The starting design is a nanobody modelled against chorismate mutase AroH. Its CDR2 lies across a target helix and the loop that follows it, with support from CDR1 and the framework, while CDR3 reaches from the same helix toward the target's C-terminal region.

Target sequence: MVRGIRGAITVEEDTPEAIHQATRELLLKMLEANGIQSYEELAAVIFTVTEDLTSAFPAEAARQIGMHRVPLLSAREVPVPGSLPRVIRVLALWNTDTPQDRVRHVYLREAVRLRPDLESAQ

Starting nanobody: QVQLVESGGGMVQPGGSLRLSCAASGFTASDYIMSWVRRAPGKGPEWVSTILSSGGFTSYADSVKGRFTISRDNAKNTLYLQMNSLKPEDTALYYCTAEQLIETGPEFIAMDYWGQGTQVTVSS

Here is the predicted structure of the unmutated complex.
């Protein structure tokens, strides 16, 4: 079976270091929360960034932590007026027998405001 | 009452090896995300390595991959960092960290703890 794991985190500033640090933190915590033991369990990881984050690809942070074989895609988030600024979102596609209601989605820093009942609209 | 105490730092020649230890008390280290973070003089914190609570999953910064190995000894409640082929660029204050993810419905929040650090100096 394939399940989607959602994650989101805010970034304090638009620098490569801040983007990469935030993305690494988010990815590692998504892996921890779901008990993932190997990158081979991931079919793909998709990132979005809000328009105010322009200095780096979040997918590079995935490579920095060793996701060399996992397909990665970075994209621009839909620029809805009034939405939370400086957000990195992640959708990880996970090969698992875990039921949908046991998948653990991870929202860090100010991105906790994007949960839970409507976060799929993003 | 969580405490993390690092040890094993010191001065070493380039190409040498050190093993850092982080003794944990007040919790069972194998239930936490454990990491090493370093701070070189005049620089901000740099992530080095993480071991997840699920046991065998480890991850490394590109700058240390192949040279450093993170591990833990559950009987001693201790995290280790084996550092081989040390370079002058590895000179830093090395911190041990522990993070507990607390489930609040469909989300998690993180509480993190830091040790005081142990100094590693690589020079000829």
């Amino acid at each position: 079976m394939v399940r989607g794991i959602r994650g989101a985190i805010t970034v304090e500033e638009d620098t490569p270091e801040a983007i990469h640090q935030a993305t690494r933190e988010l990815l590692l915590k998504m892996l921890e929360a779901n008990g993932i033991q190997s990158y081979e369990e991931l079919a793909a990881v998709i990132f979005t960034v809000t328009e105010d984050l322009t200095s780096a690809f979040p997918a590079e942070a995935a490579r920095q932590i060793g996701m060399h074989r996992v397909p990665l895609l970075s994209a621009r988030e839909v620029p809805v007026p009034g939405s939370l600024p400086r957000v990195i979102r992640v959708l990880a596609l996970w090969n698992t027998d875990t039921p949908q209601d046991r998948v653990r989605h991870v929202y860090l820093r100010e991105a906790v405001r994007l949960r839970p009942d409507l976060e799929s609209a993003q | 009452q969580v405490q993390l105490v690092e040890s094993g730092g010191g001065m070493v020649q380039p190409g040498g090896s050190l093993r850092l230890s982080c003794a944990a008390s007040g919790f069972t280290a194998s239930d936490y995300i454990m990491s090493w973070v370093r701070r070189a003089p005049g620089k901000g914190p740099e992530w080095v390595s993480t071991i997840l609570s699920s046991g065998g999953f480890t991850s490394y910064a590109d700058s240390v991959k192949g040279r450093f190995t993170i591990s833990r000894d559950n009987a001693k409640n201790t995290l280790y960092l084996q550092m081989n082929s040390l370079k002058p660029e590895d000179t830093a204050l090395y911190y041990c960290t522990a993070e507990q993810l607390i489930e609040t419905g469909p989300e998690f929040i993180a509480m993190d703890y830091w040790g005081q650090g142990t100094q590693v100096t690589v020079s000829s």

All structures and effects on binding described here are computed rather than measured. Numbering is sequential along each chain and follows no antibody scheme.

The target's E32 is central, hydrogen-bonded to nanobody S53 and surrounded by I33, L52 and L101. The nanobody's E99, E103 and E107 form salt bridges with target K29, R104 and R115, respectively. Each candidate places nanobody mutations on the best design so far.

The first candidate is T50→V, at a CDR2 threonine resting on target L28. It should bind about as well as the starting design, which is retained. Valine also meets L28, suggesting that the threonine hydroxyl contributes little.

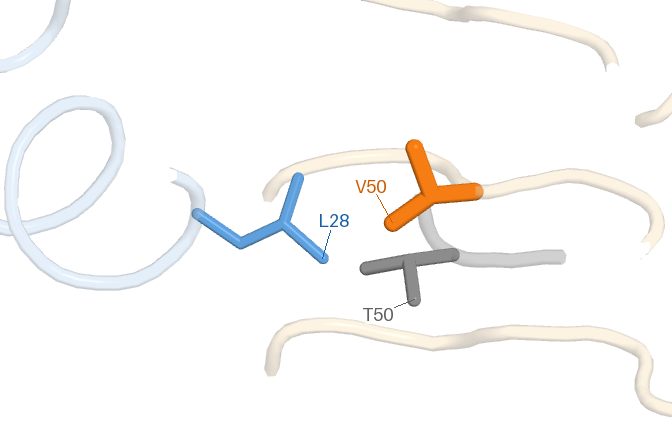
T50→V beside target L28, with the old side chain gray, the new one orange and target residues blue. Here and below, any dashes link polar atoms that lie close in one sampled model; the text counts only contacts that most of the models share.

S59→L/L101→E replaces a serine hydrogen-bonded to the backbone of target I65 and a leucine lying against target K29, E32 and A33. The pair is predicted to hurt binding severely, and no reliable pose emerges. A carboxylate beside E32 may be repelled, but the lost serine hydroxyl could also matter.

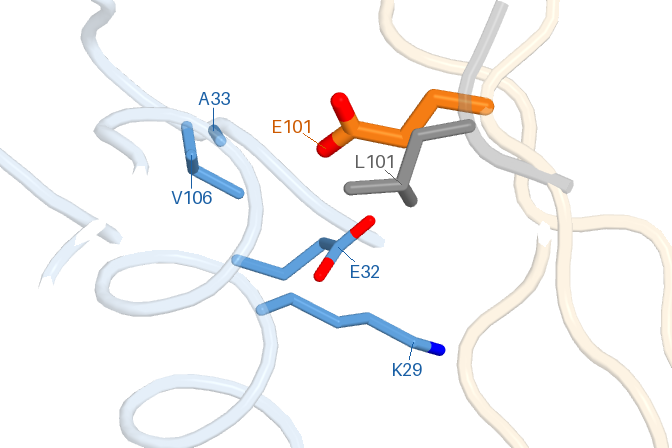
L101→E laid onto the earlier design's pose, near target K29, E32, A33 and V106.

E107→G removes the CDR3 side chain that touches target Y107 and pairs with R115. The expected effect on affinity is beneficial, and the mutation is carried forward. Glycine only grazes R115, while nanobody A110 gains contact with target K29. The loop may settle better without the glutamate, even at the cost of a salt bridge.

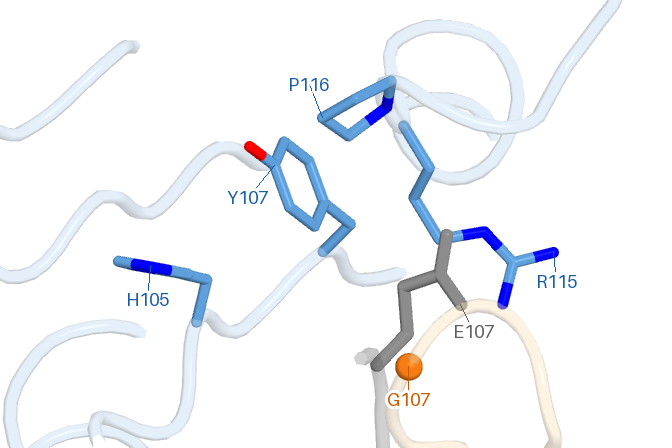
E107→G near target H105, Y107, R115 and P116.

T50→L/F108→W enlarges two residues, the first touching target L28 and the second A33 and R104. This variant is modelled as a far weaker binder than the best design so far, with no dependable placement. Crowding at either site is plausible.

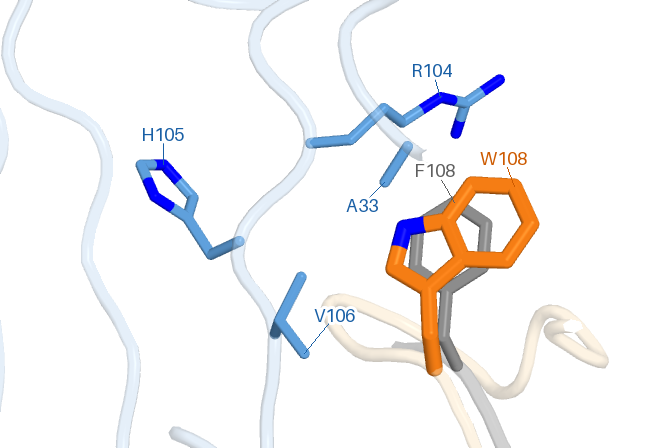
F108→W near target A33, R104, H105 and V106.

E99→H/E103→K changes the salt-bridge partners of target K29 and R104, the first of which also lies near target E25. In the prediction, this seems to hurt binding greatly. The pose becomes uncertain, perhaps because these basic target residues need at least one of the acids opposite them.

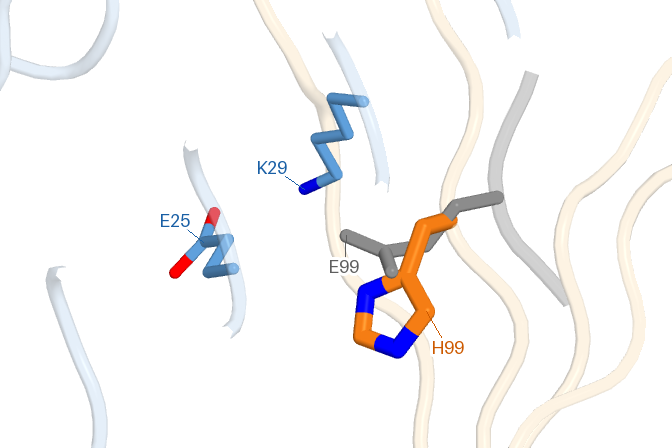
E99→H near target E25 and K29.

L52→Q/S53→H alters the leucine against target L31 and E32 and the serine bonded to E32. The variant should bind much less tightly than the best design so far. It finds no convincing pose, which could reflect lost nonpolar packing, a ring too bulky for the serine's place, or both.

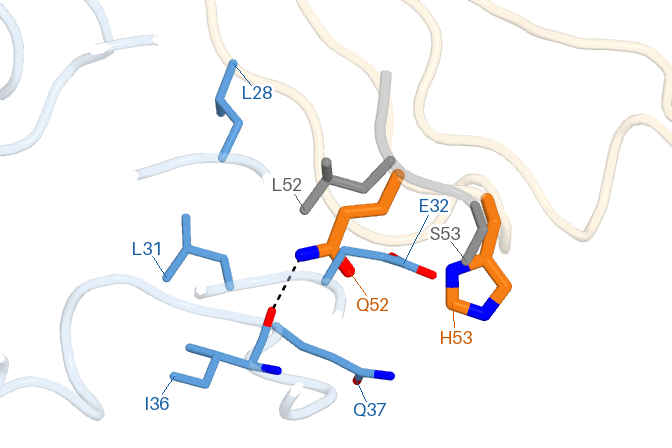
L52→Q/S53→H among target L28, L31, E32, I36 and Q37.

F57→M exchanges a CDR2 ring that contacts target L31, Q37, S38 and Y39. The mutation is computed to help binding and is kept. Methionine trades L31 for I36 while holding the other contacts, so its flexible chain may follow this loop more closely.

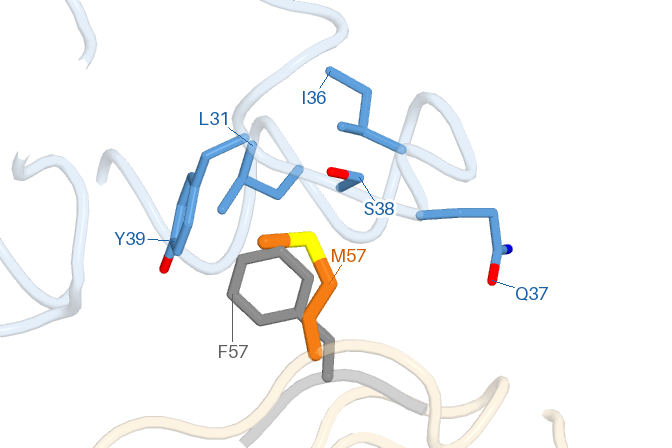
F57→M beside target L31 and I36 through Y39.

I33→N puts an amide where a CDR1 isoleucine leans on target E32. The predicted effect on affinity is strongly detrimental, and the nanobody cannot be placed with confidence. Although E32 ends in a charge, its methylene groups offer a nonpolar surface that isoleucine probably covers better.

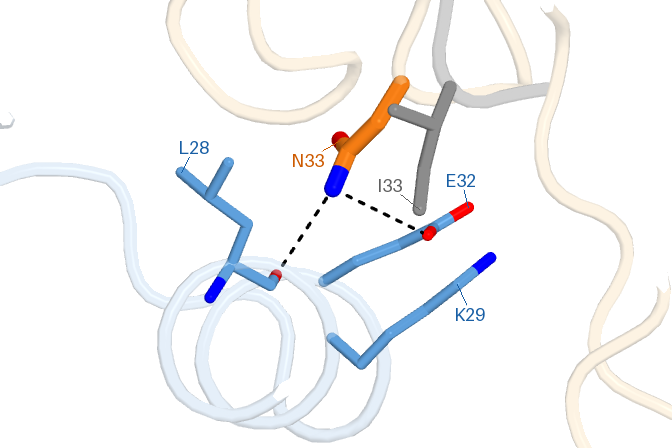
I33→N near target L28, K29 and E32.

S53→R sets a positive charge in place of the serine hydrogen-bonded to target E32. The variant is expected to be a much weaker binder than the best design so far. Yet arginine keeps the backbone hydrogen bond and forms a salt bridge with E32, while nanobody M57 loses target I36. Charge pairing apparently cannot replace the close fit of serine.

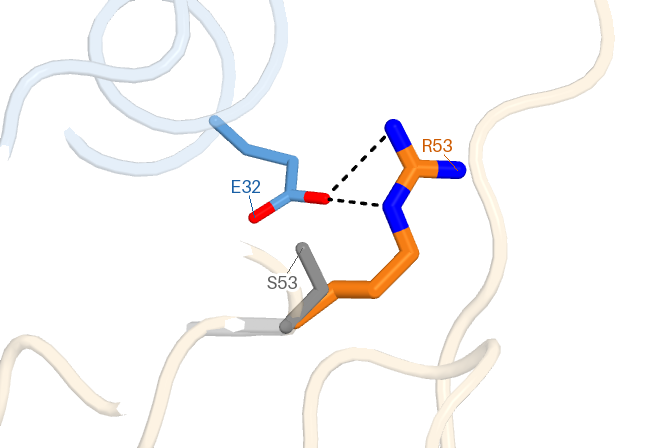
S53→R beside target E32.

S54→G/G107→R changes a serine hydrogen-bonded to target Q37 and the glycine that skims R115. The pair seems neutral for predicted binding and is not kept. G54 has no stable contact, and R107 only brushes target V112 and R115. Unless the effects cancel, neither that hydrogen bond nor small size at 107 appears essential.

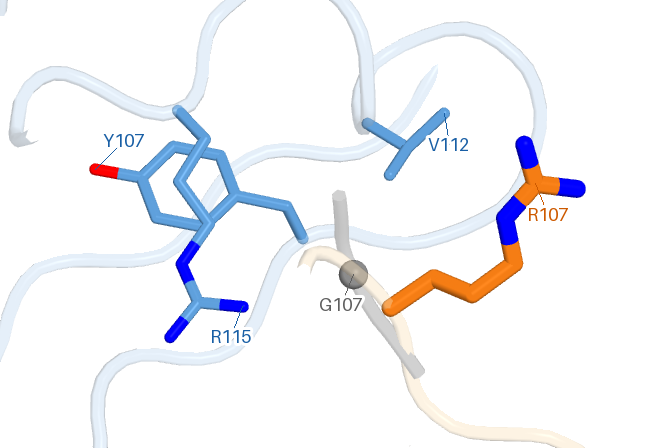
G107→R near target Y107, V112 and R115.

G55→S/F108→V replaces a glycine with no lasting contact and a ring now lying on target R104 and V106. The variant should bind more tightly, and it becomes the best design so far. S55 bonds to the backbone of target I36 and touches Q37, although M57 loses I36. V108 lightly meets target H105, Y107 and L108. The added hold on the loop may explain the gain, but neither mutation is tested alone.

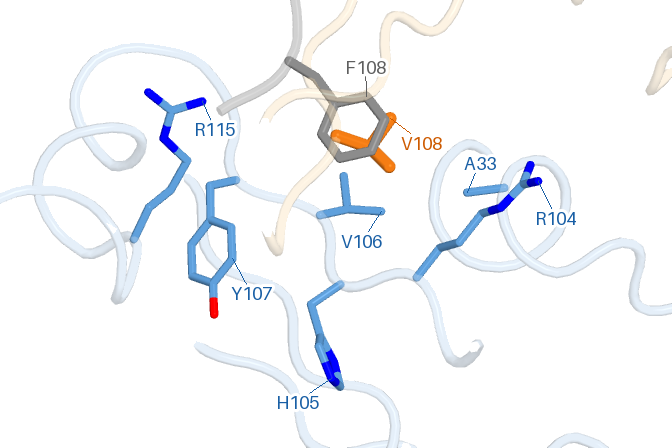
F108→V near target A33, R104 through Y107, and R115.

M57→N shortens the side chain spanning target Q37, S38 and Y39 and makes it polar. This is predicted to hurt binding badly. Asparagine bonds to the Q37 backbone but gives up the packing, which is probably worth more here.

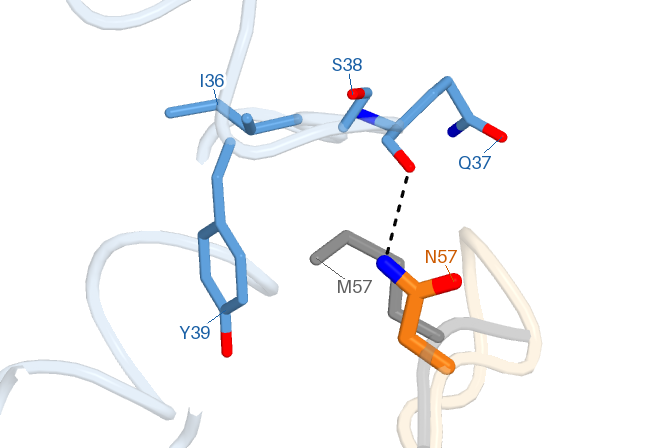
M57→N beside target I36, Q37, S38 and Y39.

S54→K/G105→P changes residues whose contacts are by now faint, the serine with target E32, G35 and Q37 and the glycine with D117. The computed effect on affinity is beneficial, and both mutations are carried forward. K54 makes a backbone hydrogen bond to E32 and rests on G35, P105 grazes target R115, and V108 gains target R104. Closer CDR2 contact or a stiffer CDR3 could be responsible.

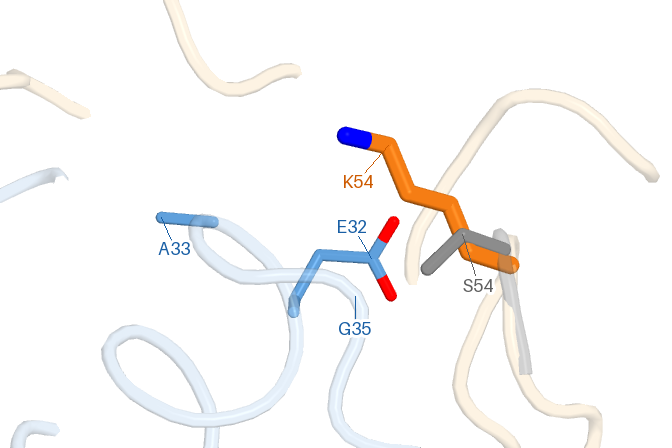
S54→K near target E32, A33 and G35.

M57→F/P106→G restores the ring where methionine covers target Q37 through Y39, and removes a proline lying on target R115. The variant is modelled as a far weaker binder than the best design so far. F57 retains only Y39, and G106 forms a backbone hydrogen bond to target D117. Elsewhere, contacts grow around target E32 and A33 but are lost at L28, Q64 and I65. A shifted CDR2 and a looser CDR3 may both contribute.

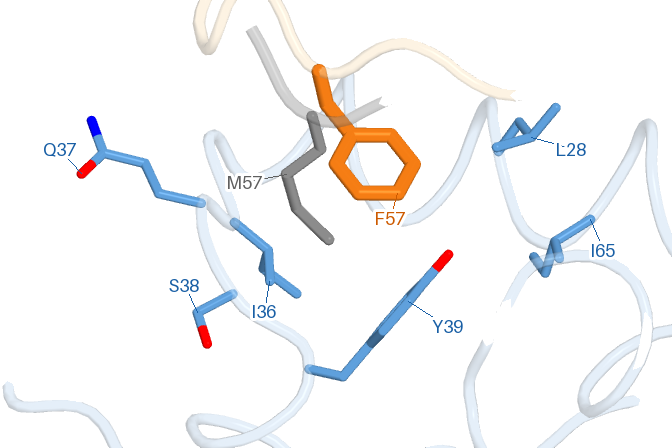
M57→F among target L28, I36 through Y39, and I65.

S59→Y enlarges a serine that sits against target I65. The variant should bind less tightly than the best design so far. Tyrosine reaches target L28 as well as I65, but nanobody L52 loses L28 and M57 loses S38. The ring seems to gain its contact at its neighbors' expense.

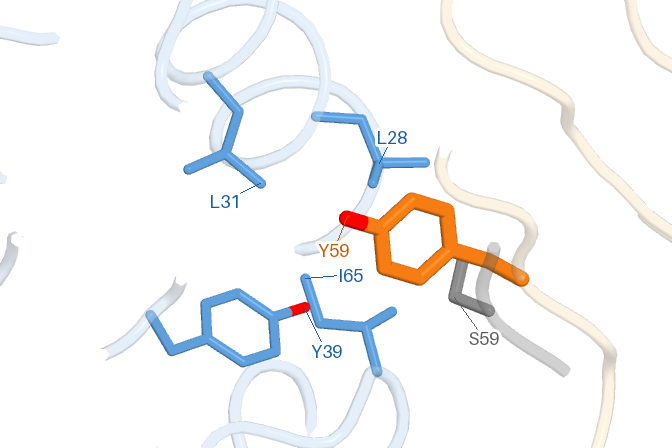
S59→Y near target L28, L31, Y39 and I65.

I33→V/S53→T trims the residue packed against target E32 and adds a methyl group to the one hydrogen-bonded to it. The pair is predicted to hurt binding sharply. Both positions keep their E32 contacts, so these do not explain the result. Farther away, nanobody K65 loses its bond to the target Q64 backbone and A110 leaves K29, possibly reflecting a shift in seating.

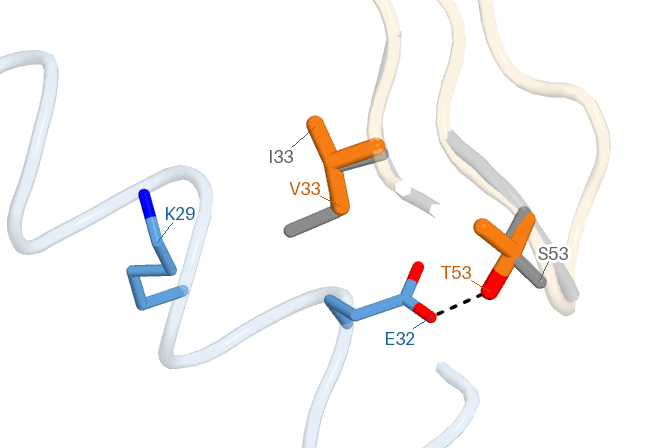
I33→V/S53→T near target K29 and E32.

The best design overall carries S54→K/G55→S/F57→M/G105→P/E107→G/F108→V. It is predicted to bind far better than the starting design, with a confidently modelled interface.

Final nanobody: QVQLVESGGGMVQPGGSLRLSCAASGFTASDYIMSWVRRAPGKGPEWVSTILSKSGMTSYADSVKGRFTISRDNAKNTLYLQMNSLKPEDTALYYCTAEQLIETPPGVIAMDYWGQGTQVTVSS

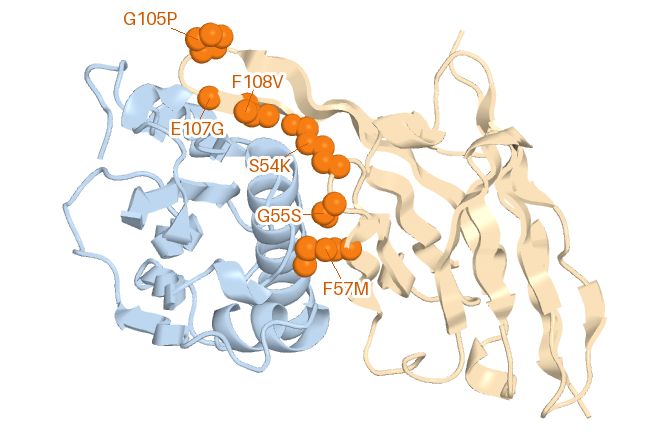
The final complex, with the target pale blue, the nanobody pale orange and side chains that differ from the start as orange spheres.

The predictions favor a close fit around target E32, with isoleucine at nanobody position 33, serine at 53 and a backbone hydrogen bond from 54. Nonpolar L52 and L101 cover the surrounding helix, and position 50 accepts threonine or valine. Along target Q37 to Y39, flexible, nonpolar methionine is preferred at 57, with serine nearby at 55, while 59 does best small. In CDR3, the favored design keeps acids at 99 and 103 opposite target K29 and R104, prolines at 105 and 106, and valine at 108, though this evidence comes from paired mutations. Position 107 does better with glycine than with glutamate.

The predictions disfavor asparagine at 33 or 57 and added bulk at 53 or 59. On this surface, a new salt bridge or hydrogen bond is not expected to repay the loss of a good fit.